An antibody Fv against succinate dehydrogenase assembly factor 2

We began with an antibody Fv whose loops sat across helices and loops of mitochondrial succinate dehydrogenase assembly factor 2 from Caenorhabditis briggsae. Every structure and outcome here was computed, not measured.

The target: MTTLLGPITRRFLSATQIARSLTRAEVPGEQLDAKRARLLYQSKKRGILENDILLGNFAEENLKKMSEPELKAYDKLINGEHMEWDLFYYLSNKKTPPEDVEKCSVYQKVKKFVDEKRVPRS

The starting design: VH: EVQLVQSGAEVKKPGSSVKVSCKASGYTFSFDSVSWVRQAPGQGLEWMGEISTFYDMIYYAQKFQGRVTITADESTSTAYMELSSLRSEDTAVYYCARRLFPGPSSLYWGQGTLVTVSS VL: NFMLTQPHSVSESPGKTVTISCTRSSGSIDQNYVQWYQQRPGSAPTTVIYRDSKRPSGVPDRFSGSIDSSSNSASLTISGLKTEDEADYYCQSHDISLFGRVFGGGTKLTVL

Binder residues carry HC or LC, for heavy or light chain, and unprefixed residues are the target's. Numbering runs sequentially along each chain.

HC Phe54 and HC Tyr55 lay against a largely hydrophobic patch including Leu54, Phe88 and Tyr89, while HC Asp56 paired with Arg121 and HC Arg99 with Glu50. The light chain touched the stretch from Lys45 to Asn57. Each trial altered the best design so far, the parent.

In trial 1, LC Tyr33Phe likely left engagement with the target steady. Without its hydroxyl, the ring lost Asp52 but still rested on Lys45 and Gly47, so the hydroxyl seemed dispensable.

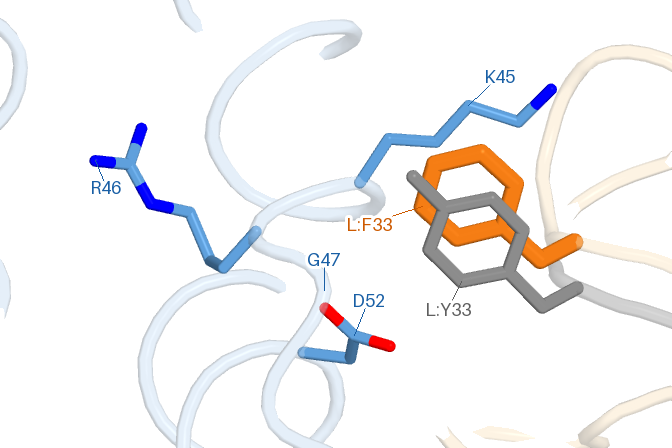
LC Tyr33Phe beside Lys45, Arg46, Gly47 and Asp52, with the old side chain gray, the new one orange and target residues blue. Dashes in these pictures mark polar contacts in a single prediction; the discussion ignores those that don't recur across predictions.

In trial 2, LC Gln31Asp + LC Asn32Gln was predicted to perform on a par with the parent. Both positions had only grazed the target. LC Gln32 now hydrogen-bonded to the Lys44 backbone, but the pose shifted and some heavy-chain contacts went, perhaps cancelling the gain.

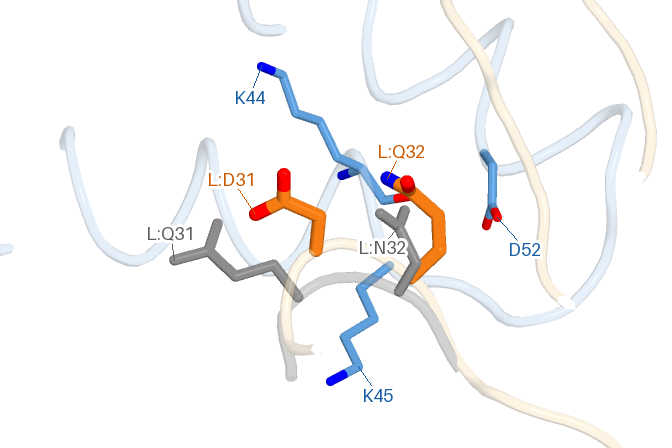
LC Gln31Asp + LC Asn32Gln near Lys44, Lys45 and Asp52, with the old binder overlaid on the new pose.

Trial 3, HC Tyr55Ile + LC Gln31Asp, basically pushed predicted binding nowhere. In a shifted pose, the isoleucine kept the tyrosine's partners and added Leu91, Ser92 and Val114, while the aspartate formed a salt bridge with Lys44. Losses at Arg118 and Arg121 may have offset this.

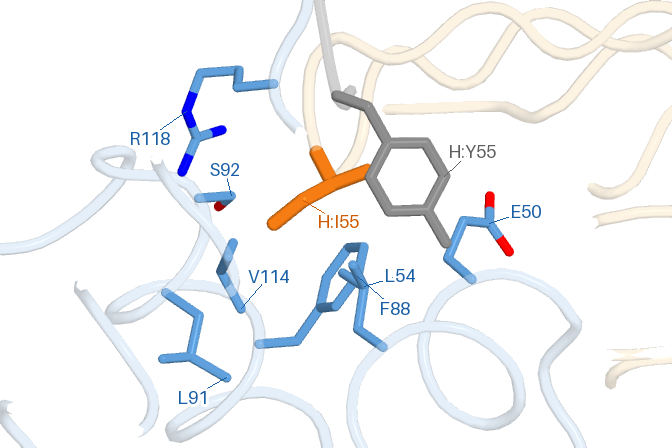
HC Tyr55Ile among Glu50, Leu54, Phe88, Leu91 and Val114.

With HC Tyr55Val + HC Met57Gln, trial 4, the modelled hold was far weaker. No reliable pose emerged to explain why. Shrinking the side chain on Leu54 and Phe88, or making the one on Arg118 polar, could each have cost packing.

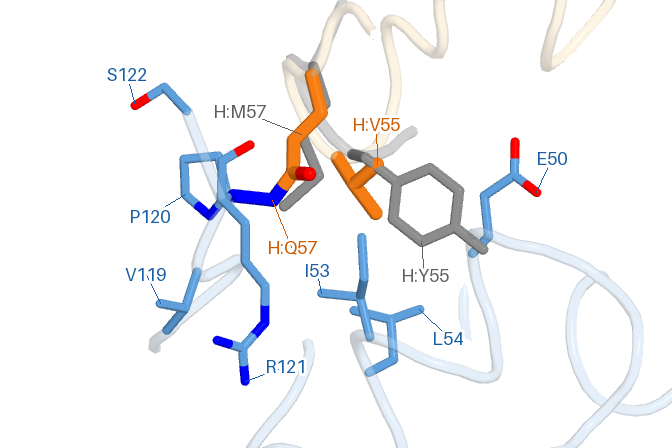
HC Tyr55Val + HC Met57Gln near Glu50, Ile53, Leu54 and Arg121, with the old binder overlaid on the new pose.

In trial 5, engagement likely held steady with LC Arg51His + LC Ile96Arg. The histidine preserved the contact with Gly47. The new arginine kept a backbone bond to Asn57 and reached the backbones of Lys44 and Asp52, yet these extra hydrogen bonds brought no evident benefit.

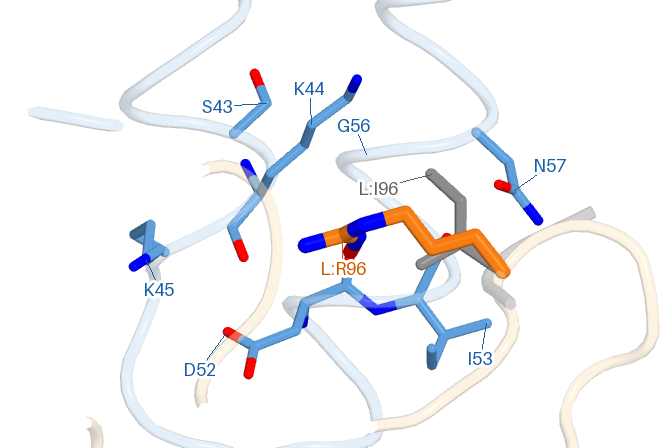
LC Ile96Arg beside Lys44, Asp52, Ile53 and Asn57.

The LC Asp52Tyr form, trial 6, matched the parent in the predictions. The pose moved, and a salt bridge to Lys45 became a hydrogen bond plus packing, apparently a fair exchange.

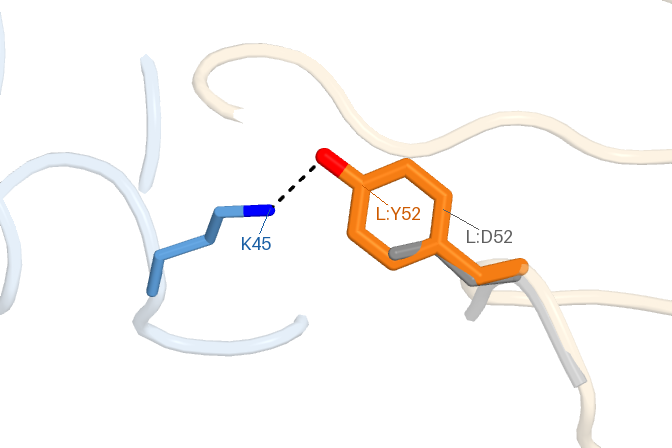
LC Asp52Tyr beside Lys45, with the old binder overlaid on the new pose.

Trial 7, LC Asn32Ala + LC Arg101Ala, moved computed binding neither up nor down. The original side chains had only brushed Lys45 and Leu49, respectively, so trimming them probably sacrificed little.

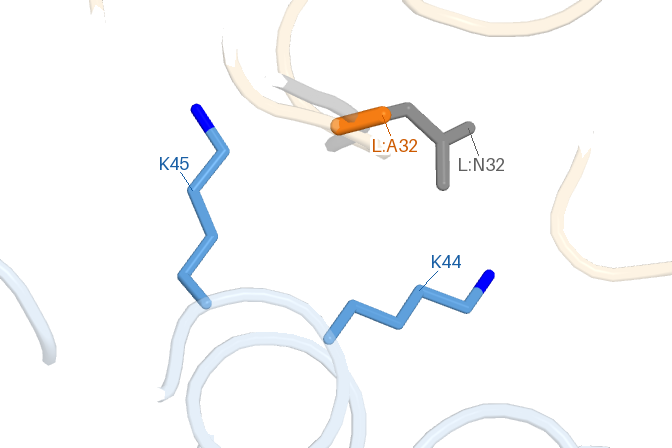
LC Asn32Ala near Lys44 and Lys45.

With LC Tyr33Phe + LC Phe99Glu, trial 8, the predicted hold was far stronger, and this became the parent. LC Phe33 traded Asp52 for Arg46, while LC Glu99 lay on Ile53 as its predecessor had. The pose shifted, and HC Tyr55 now also reached Asn51, Leu91, Ser92 and Val114. Since LC Tyr33Phe alone had been neutral, the glutamate probably mattered, alone or in combination, perhaps by favoring this new seating.

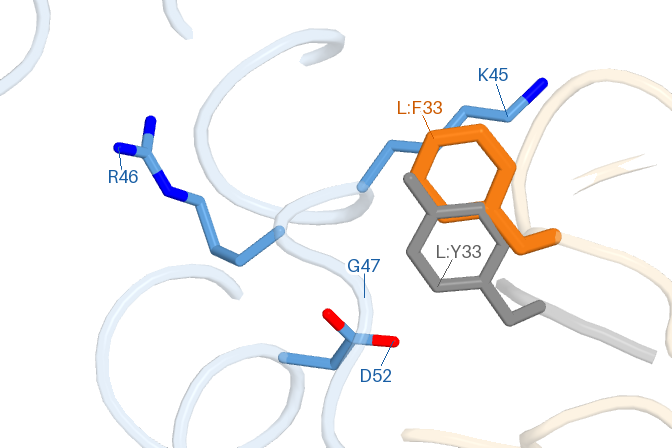
LC Tyr33Phe beside Lys45, Arg46, Gly47 and Asp52.

In trial 9, the HC Tyr55Ile variant's engagement likely remained steady. It gave up Phe88 and the hydrogen bond to Asn51 but still packed against Leu54, Leu91 and Val114. A sizeable hydrophobic side chain seemed sufficient, even without a ring.

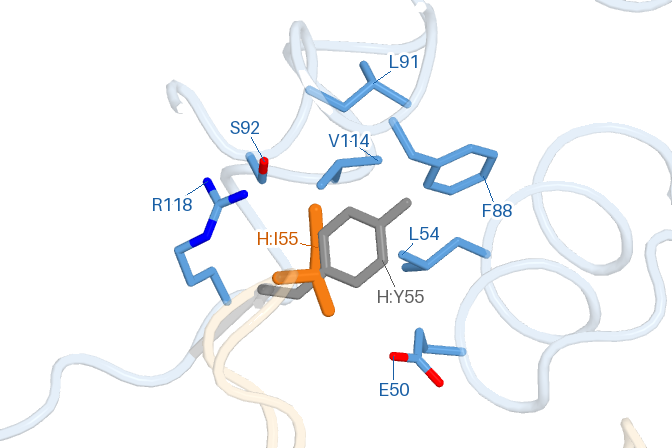
HC Tyr55Ile among Leu54, Phe88, Leu91, Val114 and Arg118.

In trial 10, HC Phe54Gln was predicted to perform worse than the parent. The ring had nestled against Phe88, Tyr89, Ser92 and Lys94, whereas glutamine merely skimmed the surface. A flexible amide was presumably a poor partner for this aromatic patch.

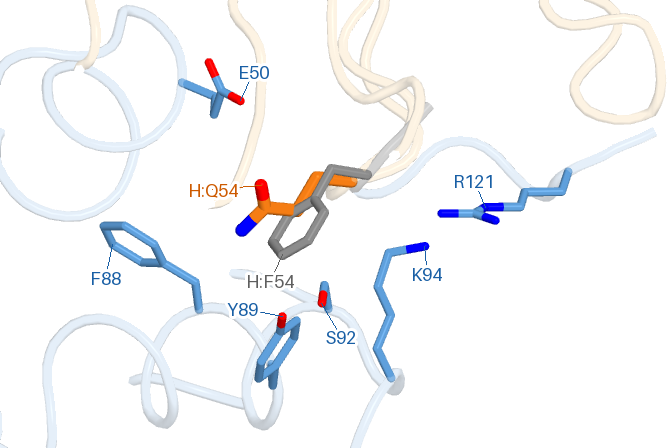
HC Phe54Gln near Phe88, Tyr89, Ser92 and Lys94.

Trial 11, HC Arg99Tyr, nudged predicted binding slightly upward and was carried forward. The tyrosine stayed on Ile48 and exchanged the salt bridge with Glu50 for a hydrogen bond to the Leu49 backbone. An uncharged ring may have suited those hydrophobic neighbors a little better.

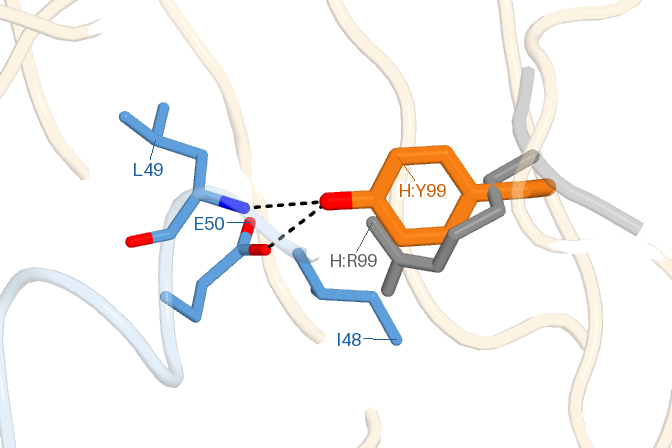
HC Arg99Tyr beside Ile48, Leu49 and Glu50.

With HC Gly103Glu + LC Gly100Thr, trial 12, the modelled hold was unchanged. Like the glycines, the new residues hardly reached the target, the glutamate grazing Trp85 and the threonine Leu49.

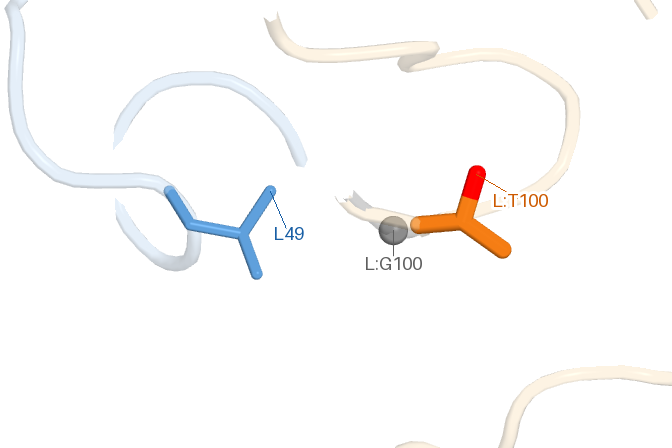
LC Gly100Thr near Leu49.

In trial 13, engagement likely faded sharply with HC Met57Gln + LC Asp52Met. The methionine being replaced had lain against Leu54, Val114, Lys117 and Arg118, and the aspartate had paired with Lys45; the variant had no dependable pose. Because trial 4 shared HC Met57Gln, and trial 6 had tolerated losing that salt bridge, suspicion fell on the glutamine, though neither trial isolated it.

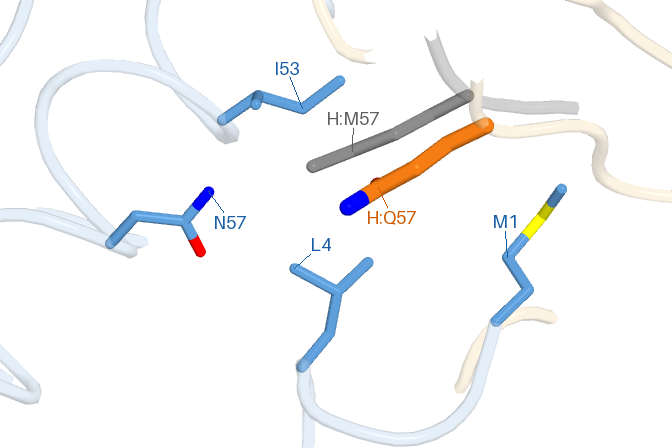
HC Met57Gln near Met1, Leu4, Ile53 and Asn57, with the old binder overlaid on the new pose.

In trial 14, HC Gly103Glu + LC Leu98Glu was predicted to perform slightly better than the parent, and took its place. HC Glu103 grazed Ile48 instead of Trp85, and LC position 98 made no lasting contact before or after. Any benefit was probably indirect: HC Pro102 settled on Trp85, and LC Gln31 engaged Tyr41 and Lys44.

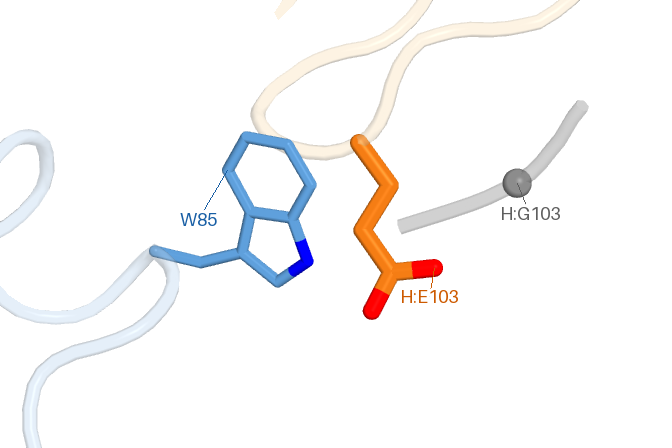
HC Gly103Glu near Trp85, with the old binder overlaid on the new pose.

Trial 15, LC Gln31Ser, pushed computed binding downward. Glutamine had bonded to the Tyr41 backbone and leaned on Lys44, and serine seemed too short for either. Aspartate had been tolerated here in paired replacements, but in a parent lacking those contacts.

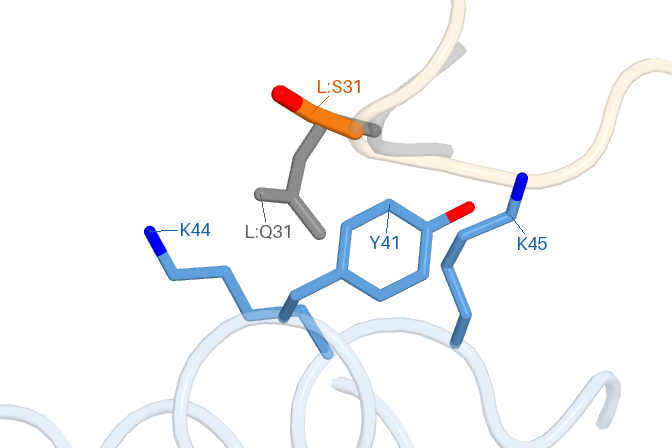
LC Gln31Ser near Tyr41, Lys44 and Lys45.

With LC Phe33Tyr, trial 16, the predicted hold was unchanged. Either ring rested on Lys45 and Gly47. That restoring the hydroxyl made no difference pointed to LC Phe99Glu as the source of the gain in trial 8.

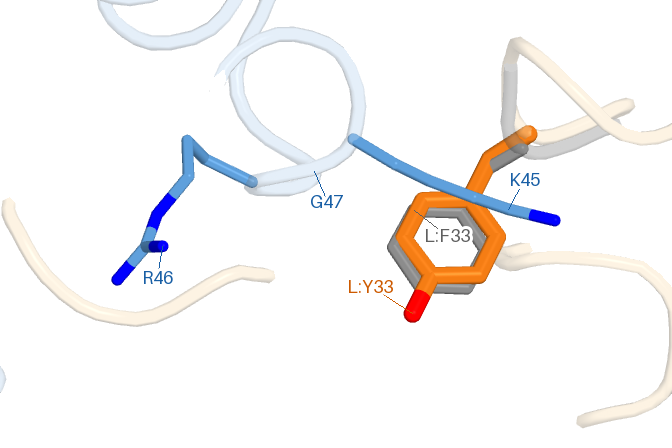
LC Phe33Tyr beside Lys45, Arg46 and Gly47.

In trial 17, HC Pro102Leu + LC His94Ile likely kept engagement level. The leucine retained Trp85 and added Ile48 and Tyr89, while the isoleucine kept Leu49 but lost Ile48 and a hydrogen bond to Asp52. The changes may have balanced out.

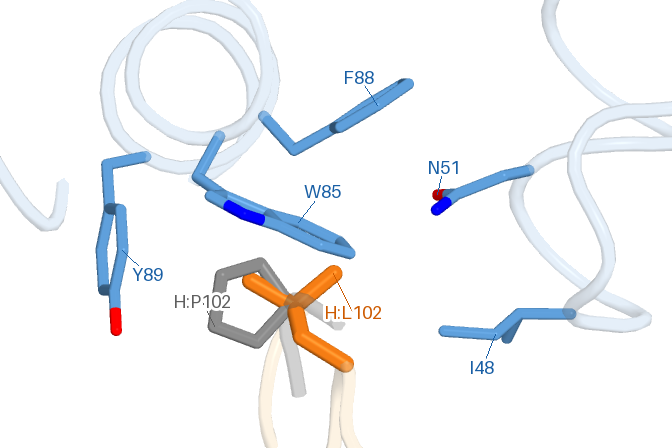
HC Pro102Leu among Ile48, Asn51, Trp85, Phe88 and Tyr89.

The best design overall came from trial 14 and was predicted to bind far better than the start, with a confidently modelled interface. It carried HC Arg99Tyr + HC Gly103Glu + LC Tyr33Phe + LC Leu98Glu + LC Phe99Glu.

Its sequence: VH: EVQLVQSGAEVKKPGSSVKVSCKASGYTFSFDSVSWVRQAPGQGLEWMGEISTFYDMIYYAQKFQGRVTITADESTSTAYMELSSLRSEDTAVYYCARYLFPEPSSLYWGQGTLVTVSS VL: NFMLTQPHSVSESPGKTVTISCTRSSGSIDQNFVQWYQQRPGSAPTTVIYRDSKRPSGVPDRFSGSIDSSSNSASLTISGLKTEDEADYYCQSHDISEEGRVFGGGTKLTVL

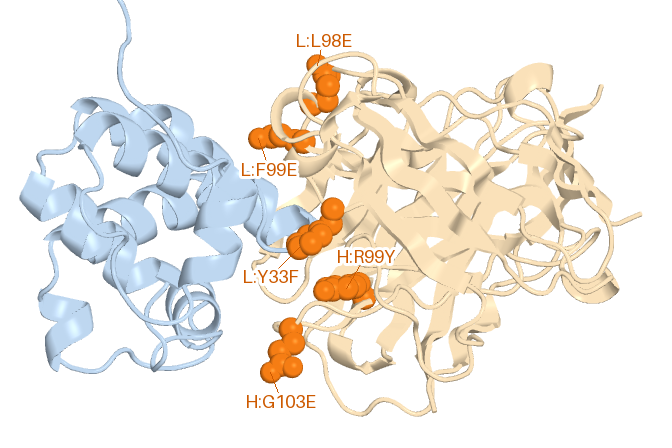
The whole final complex, target pale blue and binder pale orange, with side chains that differ from the start as orange spheres.

So what did this target want? The predictions favored a hydrophobic heavy-chain core: an aromatic ring at HC 54 against Phe88 and Tyr89, tyrosine or isoleucine at HC 55 against Leu54 and Leu91, and probably methionine at HC 57. Tyrosine at HC 99, beside Ile48, was slightly preferred to arginine.

On the light chain, they favored glutamate over phenylalanine at LC 99, where it finally lay on Ile53 and hydrogen-bonded to Asn57, and glutamine's reach at LC 31. Either ring served at LC 33, and glutamates at HC 103 and LC 98 helped slightly as a pair. They argued against glutamine at HC 54 and probably HC 57, against serine at LC 31, and against assuming that an added contact makes a better design.